# Antibody variants against 4-hydroxy-4-methyl-2-oxoglutarate aldolase

The site examined on 4-hydroxy-4-methyl-2-oxoglutarate aldolase posed a problem of mixed chemistry. Hydrophobic side chains lay among loops bearing both acidic and basic groups, so a binder had to cover nonpolar surface while accommodating the charges around it. Replacements in an antibody Fv were evaluated in successive trials, each against the best design so far, termed the incumbent. All structures and changes in binding were computational predictions, and none was measured experimentally.

Target sequence: MGSEKFPAPVADLCDANASLILTGELRILDPVFQPYGQCRSFSGRVVTMRVLEHNAGLRALLEAPGEGRVLLLDGGGSKRCALIGGTLAEVARRSGWAGAVVNGCVRDVDDVNGCAIGVRALASNPRKPGKRGATEMHVDVDVGGAVVRDGEWLYTDSDGIIVCDREIYG

Starting Fv sequence: VH: EVQLVQSGAEVKKPGSSVKVSCKASGGTLSSNGISWVRQAPGQGLEWMGGIYAILGYLNYAQKFQGRVTITADESTSTAYMELSSLRSEDTAVYYCARSGLFEPYLESWGQGTLVTVSS VL: NFMLTQPHSVSESPGKTVTISCTRSSGPISSRNVYWYQQRPGSAPTTVIYRGDKLASGVPDRFSGSIDSSSNSASLTISGLKTEDEADYYCQSYDSSTSNVVFGGGTKLTVL

The two are predicted to dock like this:
Amino acid sequence: MGSEKFPAPVADLCDANASLILTGELRILDPVFQPYGQCRSFSGRVVTMRVLEHNAGLRALLEAPGEGRVLLLDGGGSKRCALIGGTLAEVARRSGWAGAVVNGCVRDVDDVNGCAIGVRALASNPRKPGKRGATEMHVDVDVGGAVVRDGEWLYTDSDGIIVCDREIYG
Amino acid sequence: EVQLVQSGAEVKKPGSSVKVSCKASGGTLSSNGISWVRQAPGQGLEWMGGIYAILGYLNYAQKFQGRVTITADESTSTAYMELSSLRSEDTAVYYCARSGLFEPYLESWGQGTLVTVSS
Amino acid sequence: NFMLTQPHSVSESPGKTVTISCTRSSGPISSRNVYWYQQRPGSAPTTVIYRGDKLASGVPDRFSGSIDSSSNSASLTISGLKTEDEADYYCQSYDSSTSNVVFGGGTKLTVL
């Protein structure tokens, strides 16, 4: 994986596309996510998944060829357990995902931070998720103060996370 | 190229159930979703629901909630749609259609199965 | 929830251009979420346009798709119309709030 196709720093994307911020097409997520994993910057088309305190179906999803996509995993903001750990981070890396943004927690942080992928999450929590529960795919999710829709584009680096309903350039 | 082959036409009585099969070839069922869409004579397309078997993800249109059951058998790459409490207005061609895990549109379609409900 | 509205029928002569509209009733229409299907009589639908303006494999380049944000609609345009284009055409979007597939009512294209 060594090649970066990152279009521009997130700040430059915001400056170059300021009119889209005004229209609401480009949204800046609230600064509530912590960086995990080795990749400090990543971007891609979003796949949305919503769960509550379980990760049923998550391994199967991440094992599919990611093709540079970003998983937006909405755990409802629950910090009562983790949703992704070291094993799933390695699965995502191996399968070609660009990264994941988790509205919830991660665990195995040292293993995740040793993995050549990008992860954003609210916090860490050592408790494992449940293995059963309702899973929703391709749904609108309310994360970081914005509604994020399946198939939108997400860009993140050290400055933050932005989402747009179309691919943008700096 | 993935192909979807459906079971043959059926004639059913009101109040009974029908189960239509849809077999996929040339790809794995586990990486794709299967949707069921029906079309009554002279009418448009109507989505009934779908399944991503490997995720355990099922989604039904509200209109059919409680009457439709969608299942899949990954070992045979076959999806099933069962519609219960049949009425004459359920007479339609029933299609299965394959969607990608990440693209929810219907990229390939089965040949259709005519279900006729008559007394 | 939203509806997709299409004209019931359109007709045009061979060699001419026809446009079939698809208007979304609520929420903004987006090219990433518009698909078009062709259905010839007695046959299953086939995809002609995906993601608003991209041609499905094997579809002639005289088919094109576009979005008009001001009317909140999508269009399927067929230029150089041929008798083989006579079919029903459906637009489709995904309702990401409910994970439902939504079809337009369909448009019968007659080539005279």

Numbering is sequential along each chain and follows no antibody scheme. Antibody residues carry the prefix VH or VL, and residues without a prefix belong to the target.

## The VH loops and CDR-L1

Trial 1 changed VH phenylalanine 102 to leucine in CDR-H3, where the aromatic ring had rested against the target's Val47, Leu61, Ala64, Arg69 and Trp97. Predicted binding was improved, and the variant became the incumbent. Leucine kept the same partners. Elsewhere, VH Glu103 gained a salt bridge to Arg69, VH Leu55 reached Thr135 and VL Pro28 met Asp165, although VL Arg32 and VL Ser99 lost hydrogen bonds to the target backbone. The smaller side chain may have filled this largely hydrophobic patch while letting its neighbors settle more comfortably.

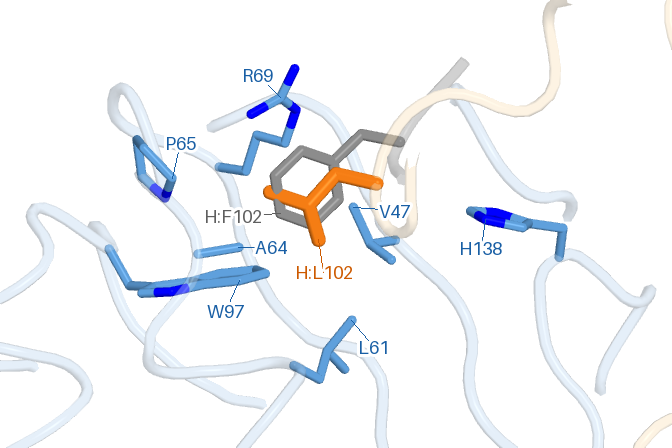
VH phenylalanine 102 to leucine is shown with the old side chain in gray, the new one in orange, and target residues including Val47, Leu61, Arg69 and Trp97 in blue. Throughout, dashed lines are the polar contacts of just the one model drawn; the text follows the consensus of the predictions, so the two can differ.

In trial 2, the replacement was VL proline 28 to valine, at a CDR-L1 position that lay against Asp165. The variant scored below the incumbent. Valine only grazed Asp165, and VL Arg32 lost its contact with Trp153. Because proline restricts the backbone, it may have held this loop in a suitable shape.

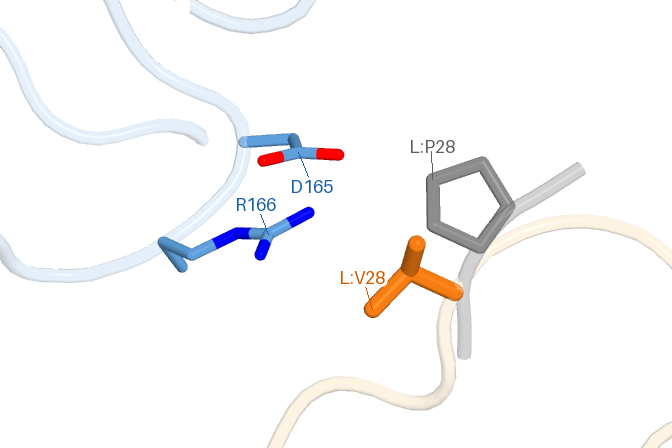
VL proline 28 to valine is shown beside target Asp165 and Arg166.

VH tyrosine 57 to arginine, in trial 3, altered a CDR-H2 residue that had covered Glu136 and Met137. Predicted binding was reduced. Arginine touched Glu136 without forming a salt bridge and no longer reached Met137, while contacts in CDR-L1 also shifted. An aromatic face probably suited the methionine better than a flexible, charged side chain did.

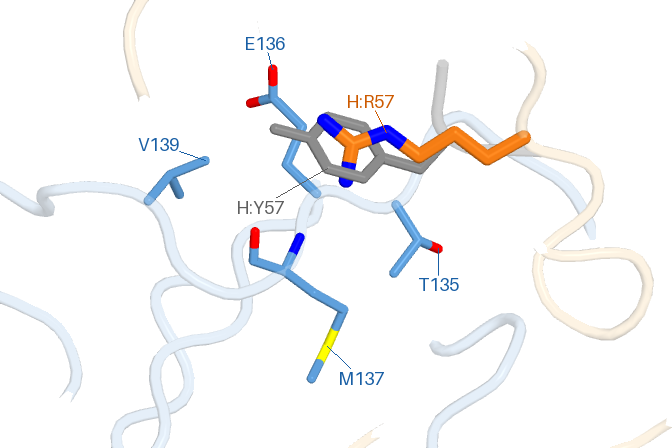
VH tyrosine 57 to arginine is shown with target Thr135, Glu136, Met137 and Val139.

Trial 4 converted VH leucine 55 to isoleucine in the same loop, where leucine had contacted Gly57, Thr135 and Met137. Predicted binding was essentially unchanged, and the incumbent was retained. Isoleucine stayed against Gly57 and Met137 but lost Thr135, suggesting that a hydrophobic residue of equal size served about as well despite its different branching.

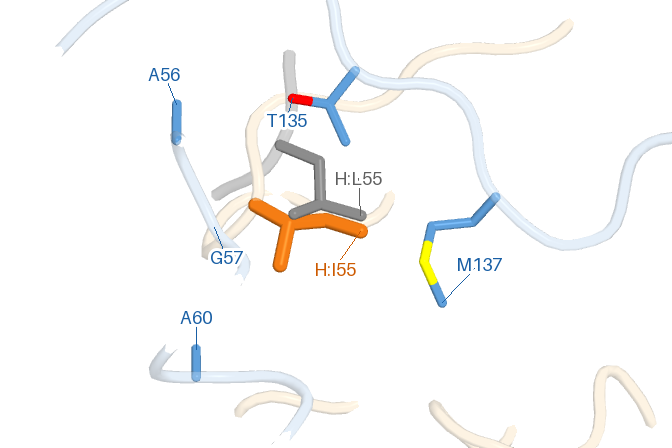
VH leucine 55 to isoleucine is shown among target Ala56, Gly57, Ala60, Thr135 and Met137.

## The surroundings of target Met137

Trial 5 changed VL serine 99 to glutamate in CDR-L3. The serine had made only glancing contact with His138 and Val139. This replacement was computed to be strongly unfavorable. The complex could not be modelled with confidence, so no new contacts could be assigned. One possibility was that a longer, negative side chain fitted poorly beside a target loop already carrying Glu136 and Asp140.

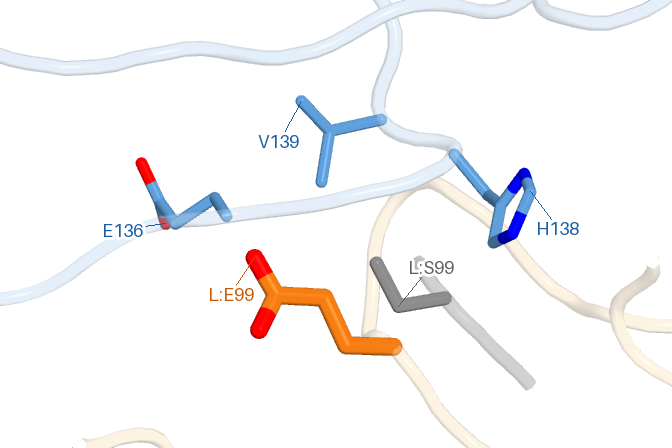
VL serine 99 to glutamate is shown near target Glu136, His138 and Val139.

In trial 6, VH leucine 55 to phenylalanine again altered the residue lying against Gly57, Thr135 and Met137. The variant scored above the incumbent and replaced it. The ring preserved those contacts and extended to Leu61, while VH Tyr52 gained a hydrogen bond to His138. Since isoleucine had made little difference, the benefit probably came from the greater reach and broader nonpolar surface of phenylalanine.

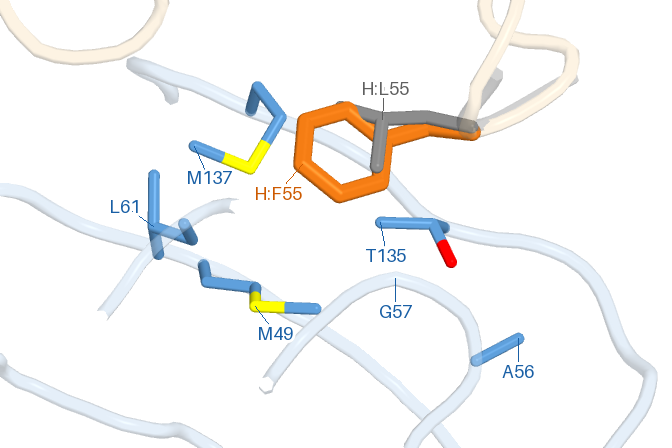
VH leucine 55 to phenylalanine is shown with target residues including Met49, Gly57, Leu61, Thr135 and Met137.

Trial 7 combined VH phenylalanine 55 to arginine with VL proline 28 to lysine. The phenylalanine had spanned Gly57, Leu61, Thr135 and Met137, and the proline had touched Asp165. Predicted binding was greatly reduced, and no reliable arrangement of the complex emerged. Placing a charge against leucine and methionine was a plausible cause, but so was losing the proline, and the two effects could not be separated.

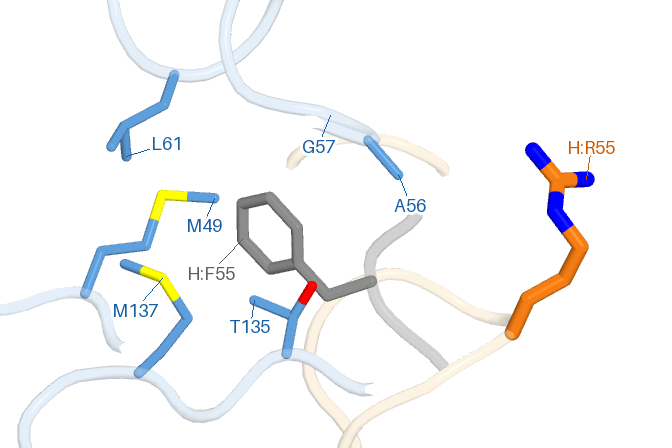
VH phenylalanine 55 to arginine is overlaid on the earlier design's pose, near target Met49, Gly57, Leu61, Thr135 and Met137.

## CDR-L3 along target His138 to Asp140

Trial 8 changed VL tyrosine 94 to glutamine. The tyrosine had leaned on His138 and formed a hydrogen bond to its backbone. The variant scored about level with the incumbent and was not carried forward. Glutamine only brushed His138, but VL Ser30 gained a hydrogen bond to Asp165, and VL Arg32 moved from Arg45 toward Arg149. These adjustments may have offset the lost contact.

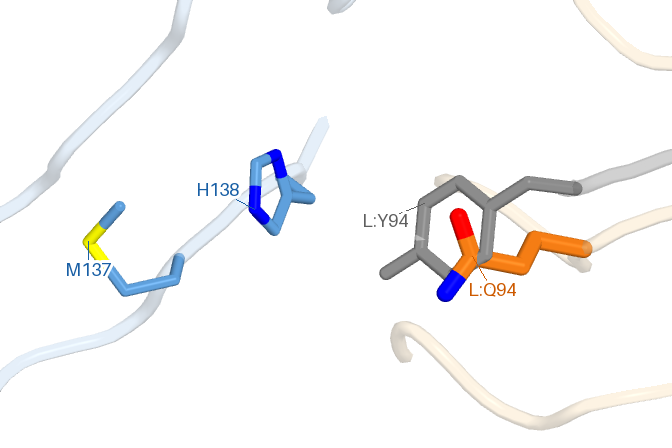
VL tyrosine 94 to glutamine is shown beside target Met137 and His138.

Trial 9 changed the same partner of His138, taking VL tyrosine 94 to leucine. The replacement was computed to be unfavorable. Leucine stayed against His138 without the hydrogen bond, and VL Arg32 left Arg45 for the segment from Asp150 to Glu152. Glutamine had also lacked that bond, so its loss alone did not explain the result. The position may have preferred a side chain with a polar group next to the target backbone.

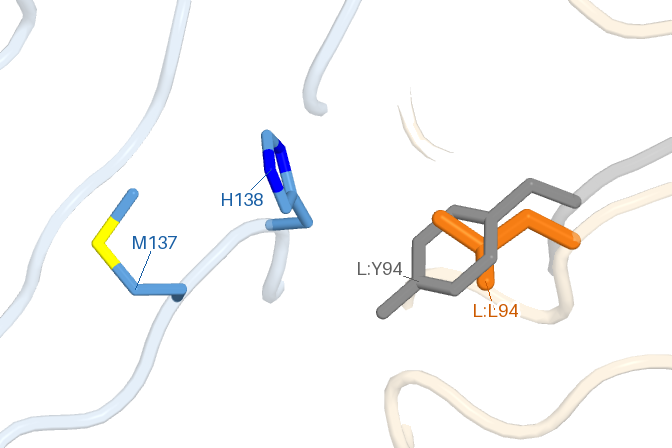
VL tyrosine 94 to leucine is shown with target Met137 and His138.

VL serine 96 to lysine followed in trial 10. The serine had contacted Val139 and Asp150 and was hydrogen-bonded to Asp140, including a link between the two backbones. The variant scored far below the incumbent, and its placement on the target was uncertain. Although the nearby aspartates offered complementary charge, lysine was probably too long for a spot where the main chains approached so closely.

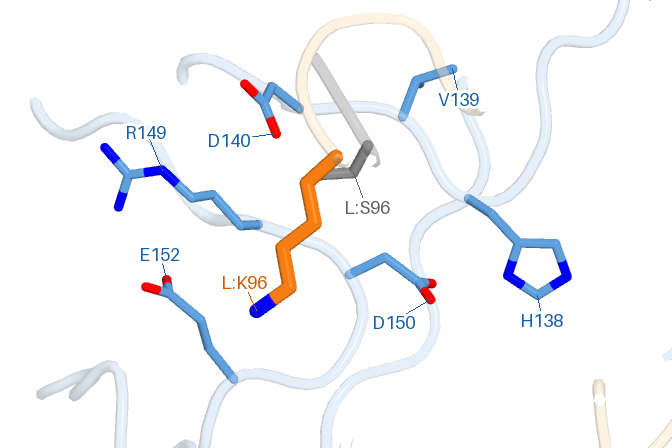
VL serine 96 to lysine is overlaid on the earlier design's pose, with target residues including Val139, Asp140, Arg149 and Asp150.

Trial 11 converted the adjacent VL serine 97 to glycine, removing a side chain from a residue in light contact with Asp140. Predicted binding was effectively unchanged, and the incumbent stayed. Glycine made similarly marginal contact, which suggested that this hydroxyl contributed little.

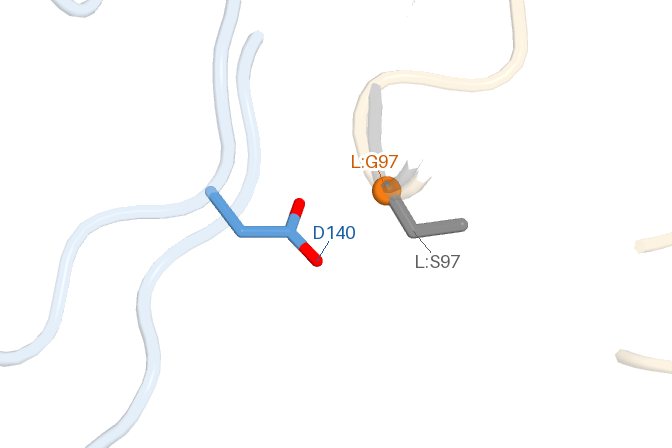
VL serine 97 to glycine is shown next to target Asp140.

## CDR-H3 and neighboring loops

Trial 12 changed VH glutamate 103 to phenylalanine. The glutamate had formed salt bridges with Arg45 and Arg69 and also lay against the latter. Predicted binding was sharply reduced, leaving no dependable model of the complex. The likely reason was that a bulky, neutral ring could not balance the arginines' positive charge as the carboxylate had.

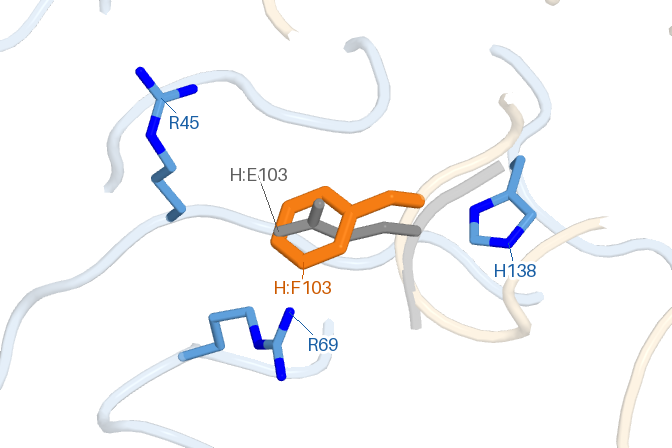
VH glutamate 103 to phenylalanine is shown with target Arg45, Arg69 and His138.

In trial 13, the replacement was VH proline 104 to threonine, at a residue resting on His138. It was computed to be favorable and was carried forward. Threonine maintained that contact, and the backbone of VH Leu102 gained a hydrogen bond to Arg69. VH Glu103 kept its salt bridge to Arg69 but lost the one to Arg45 and approached the similarly charged Glu67, while VH Tyr52 lost its hydrogen bond to His138. Releasing the proline's constraint may have let CDR-H3 sit better, although these mixed changes did not clearly explain the gain.

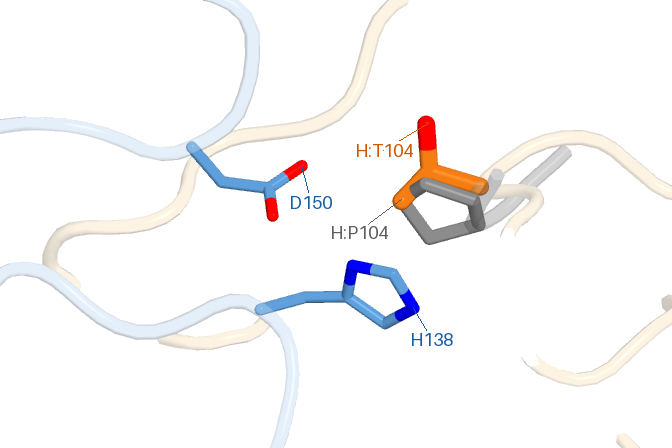
VH proline 104 to threonine is shown near target His138 and Asp150.

Trial 14 paired VH glutamate 103 to arginine with VL serine 96 to threonine. The glutamate had bridged to Arg69 while lying near Glu67, and the serine had touched Val139 and hydrogen-bonded to Asp140. The pair scored far below the incumbent, and the Fv could not be positioned reliably. Repulsion from Arg69, crowding by threonine's extra methyl group, or both could have been responsible.

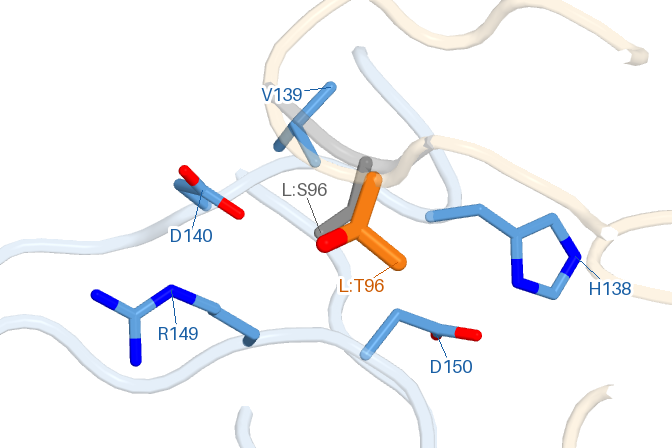
VL serine 96 to threonine is overlaid on the earlier design's pose, beside target His138, Val139, Asp140, Arg149 and Asp150.

Trial 15 combined VH glycine 33 to alanine in CDR-H1 with VL valine 101 to tryptophan in CDR-L3. Neither original residue had made consistent contact with the target. Predicted binding was improved, and both replacements were kept. The new residues also lacked steady target contacts. VH Tyr52 gained contact with Met137, whereas VH Leu101 lost Ala60 and VL Pro28 lost Asp165. An indirect effect on packing within the Fv was possible, but the contacts gave no clear explanation, and neither replacement could be credited alone.

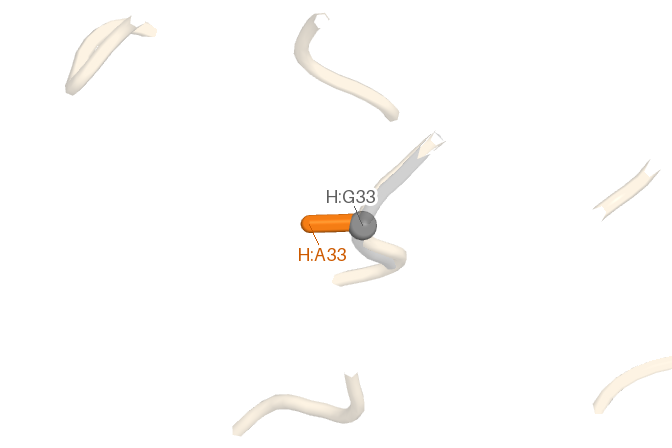
VH glycine 33 to alanine is shown, with no target residue close enough to be drawn.

## The interface as a whole

The incumbent after trial 15 was the best design overall, with a confidently modelled interface and predicted binding far above that of the start. It carried VH Ala33, VH Phe55, VH Leu102, VH Thr104 and VL Trp101.

Final Fv sequence: VH: EVQLVQSGAEVKKPGSSVKVSCKASGGTLSSNAISWVRQAPGQGLEWMGGIYAIFGYLNYAQKFQGRVTITADESTSTAYMELSSLRSEDTAVYYCARSGLLETYLESWGQGTLVTVSS VL: NFMLTQPHSVSESPGKTVTISCTRSSGPISSRNVYWYQQRPGSAPTTVIYRGDKLASGVPDRFSGSIDSSSNSASLTISGLKTEDEADYYCQSYDSSTSNWVFGGGTKLTVL

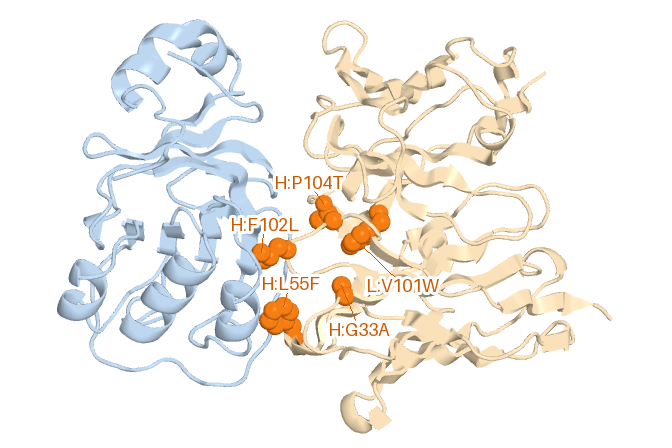
The final complex is shown with the target in pale blue, the Fv in pale orange, and side chains that differ from the start as orange spheres.

The predictions favored hydrophobic side chains sized to their patches: phenylalanine over leucine or isoleucine at VH 55, against Met49, Leu61 and Met137, but leucine over phenylalanine at VH 102, against Leu61, Ala64 and Trp97. Around these, they favored an aromatic residue at VH 57 beside Met137 and an acidic one at VH 103 facing Arg69. The target loop from His138 to Asp140 was held by the VH Leu101 backbone, a small hydrogen-bonding serine at VL 96 and tyrosine at VL 94, where polar glutamine was also tolerated. Threonine was preferred to proline at VH 104 and proline to valine at VL 28, while VH Ala33 and VL Trp101 were supported only as a pair.

The predictions argued against long, charged side chains at VL 96 and VL 99, arginine at VH 57, leucine at VL 94 and loss of the VH 103 carboxylate. Arginine at VH 55 was also suspect, although it was never tested alone. A nearby opposite charge on the target did not appear sufficient reason to give up close packing or backbone hydrogen bonds.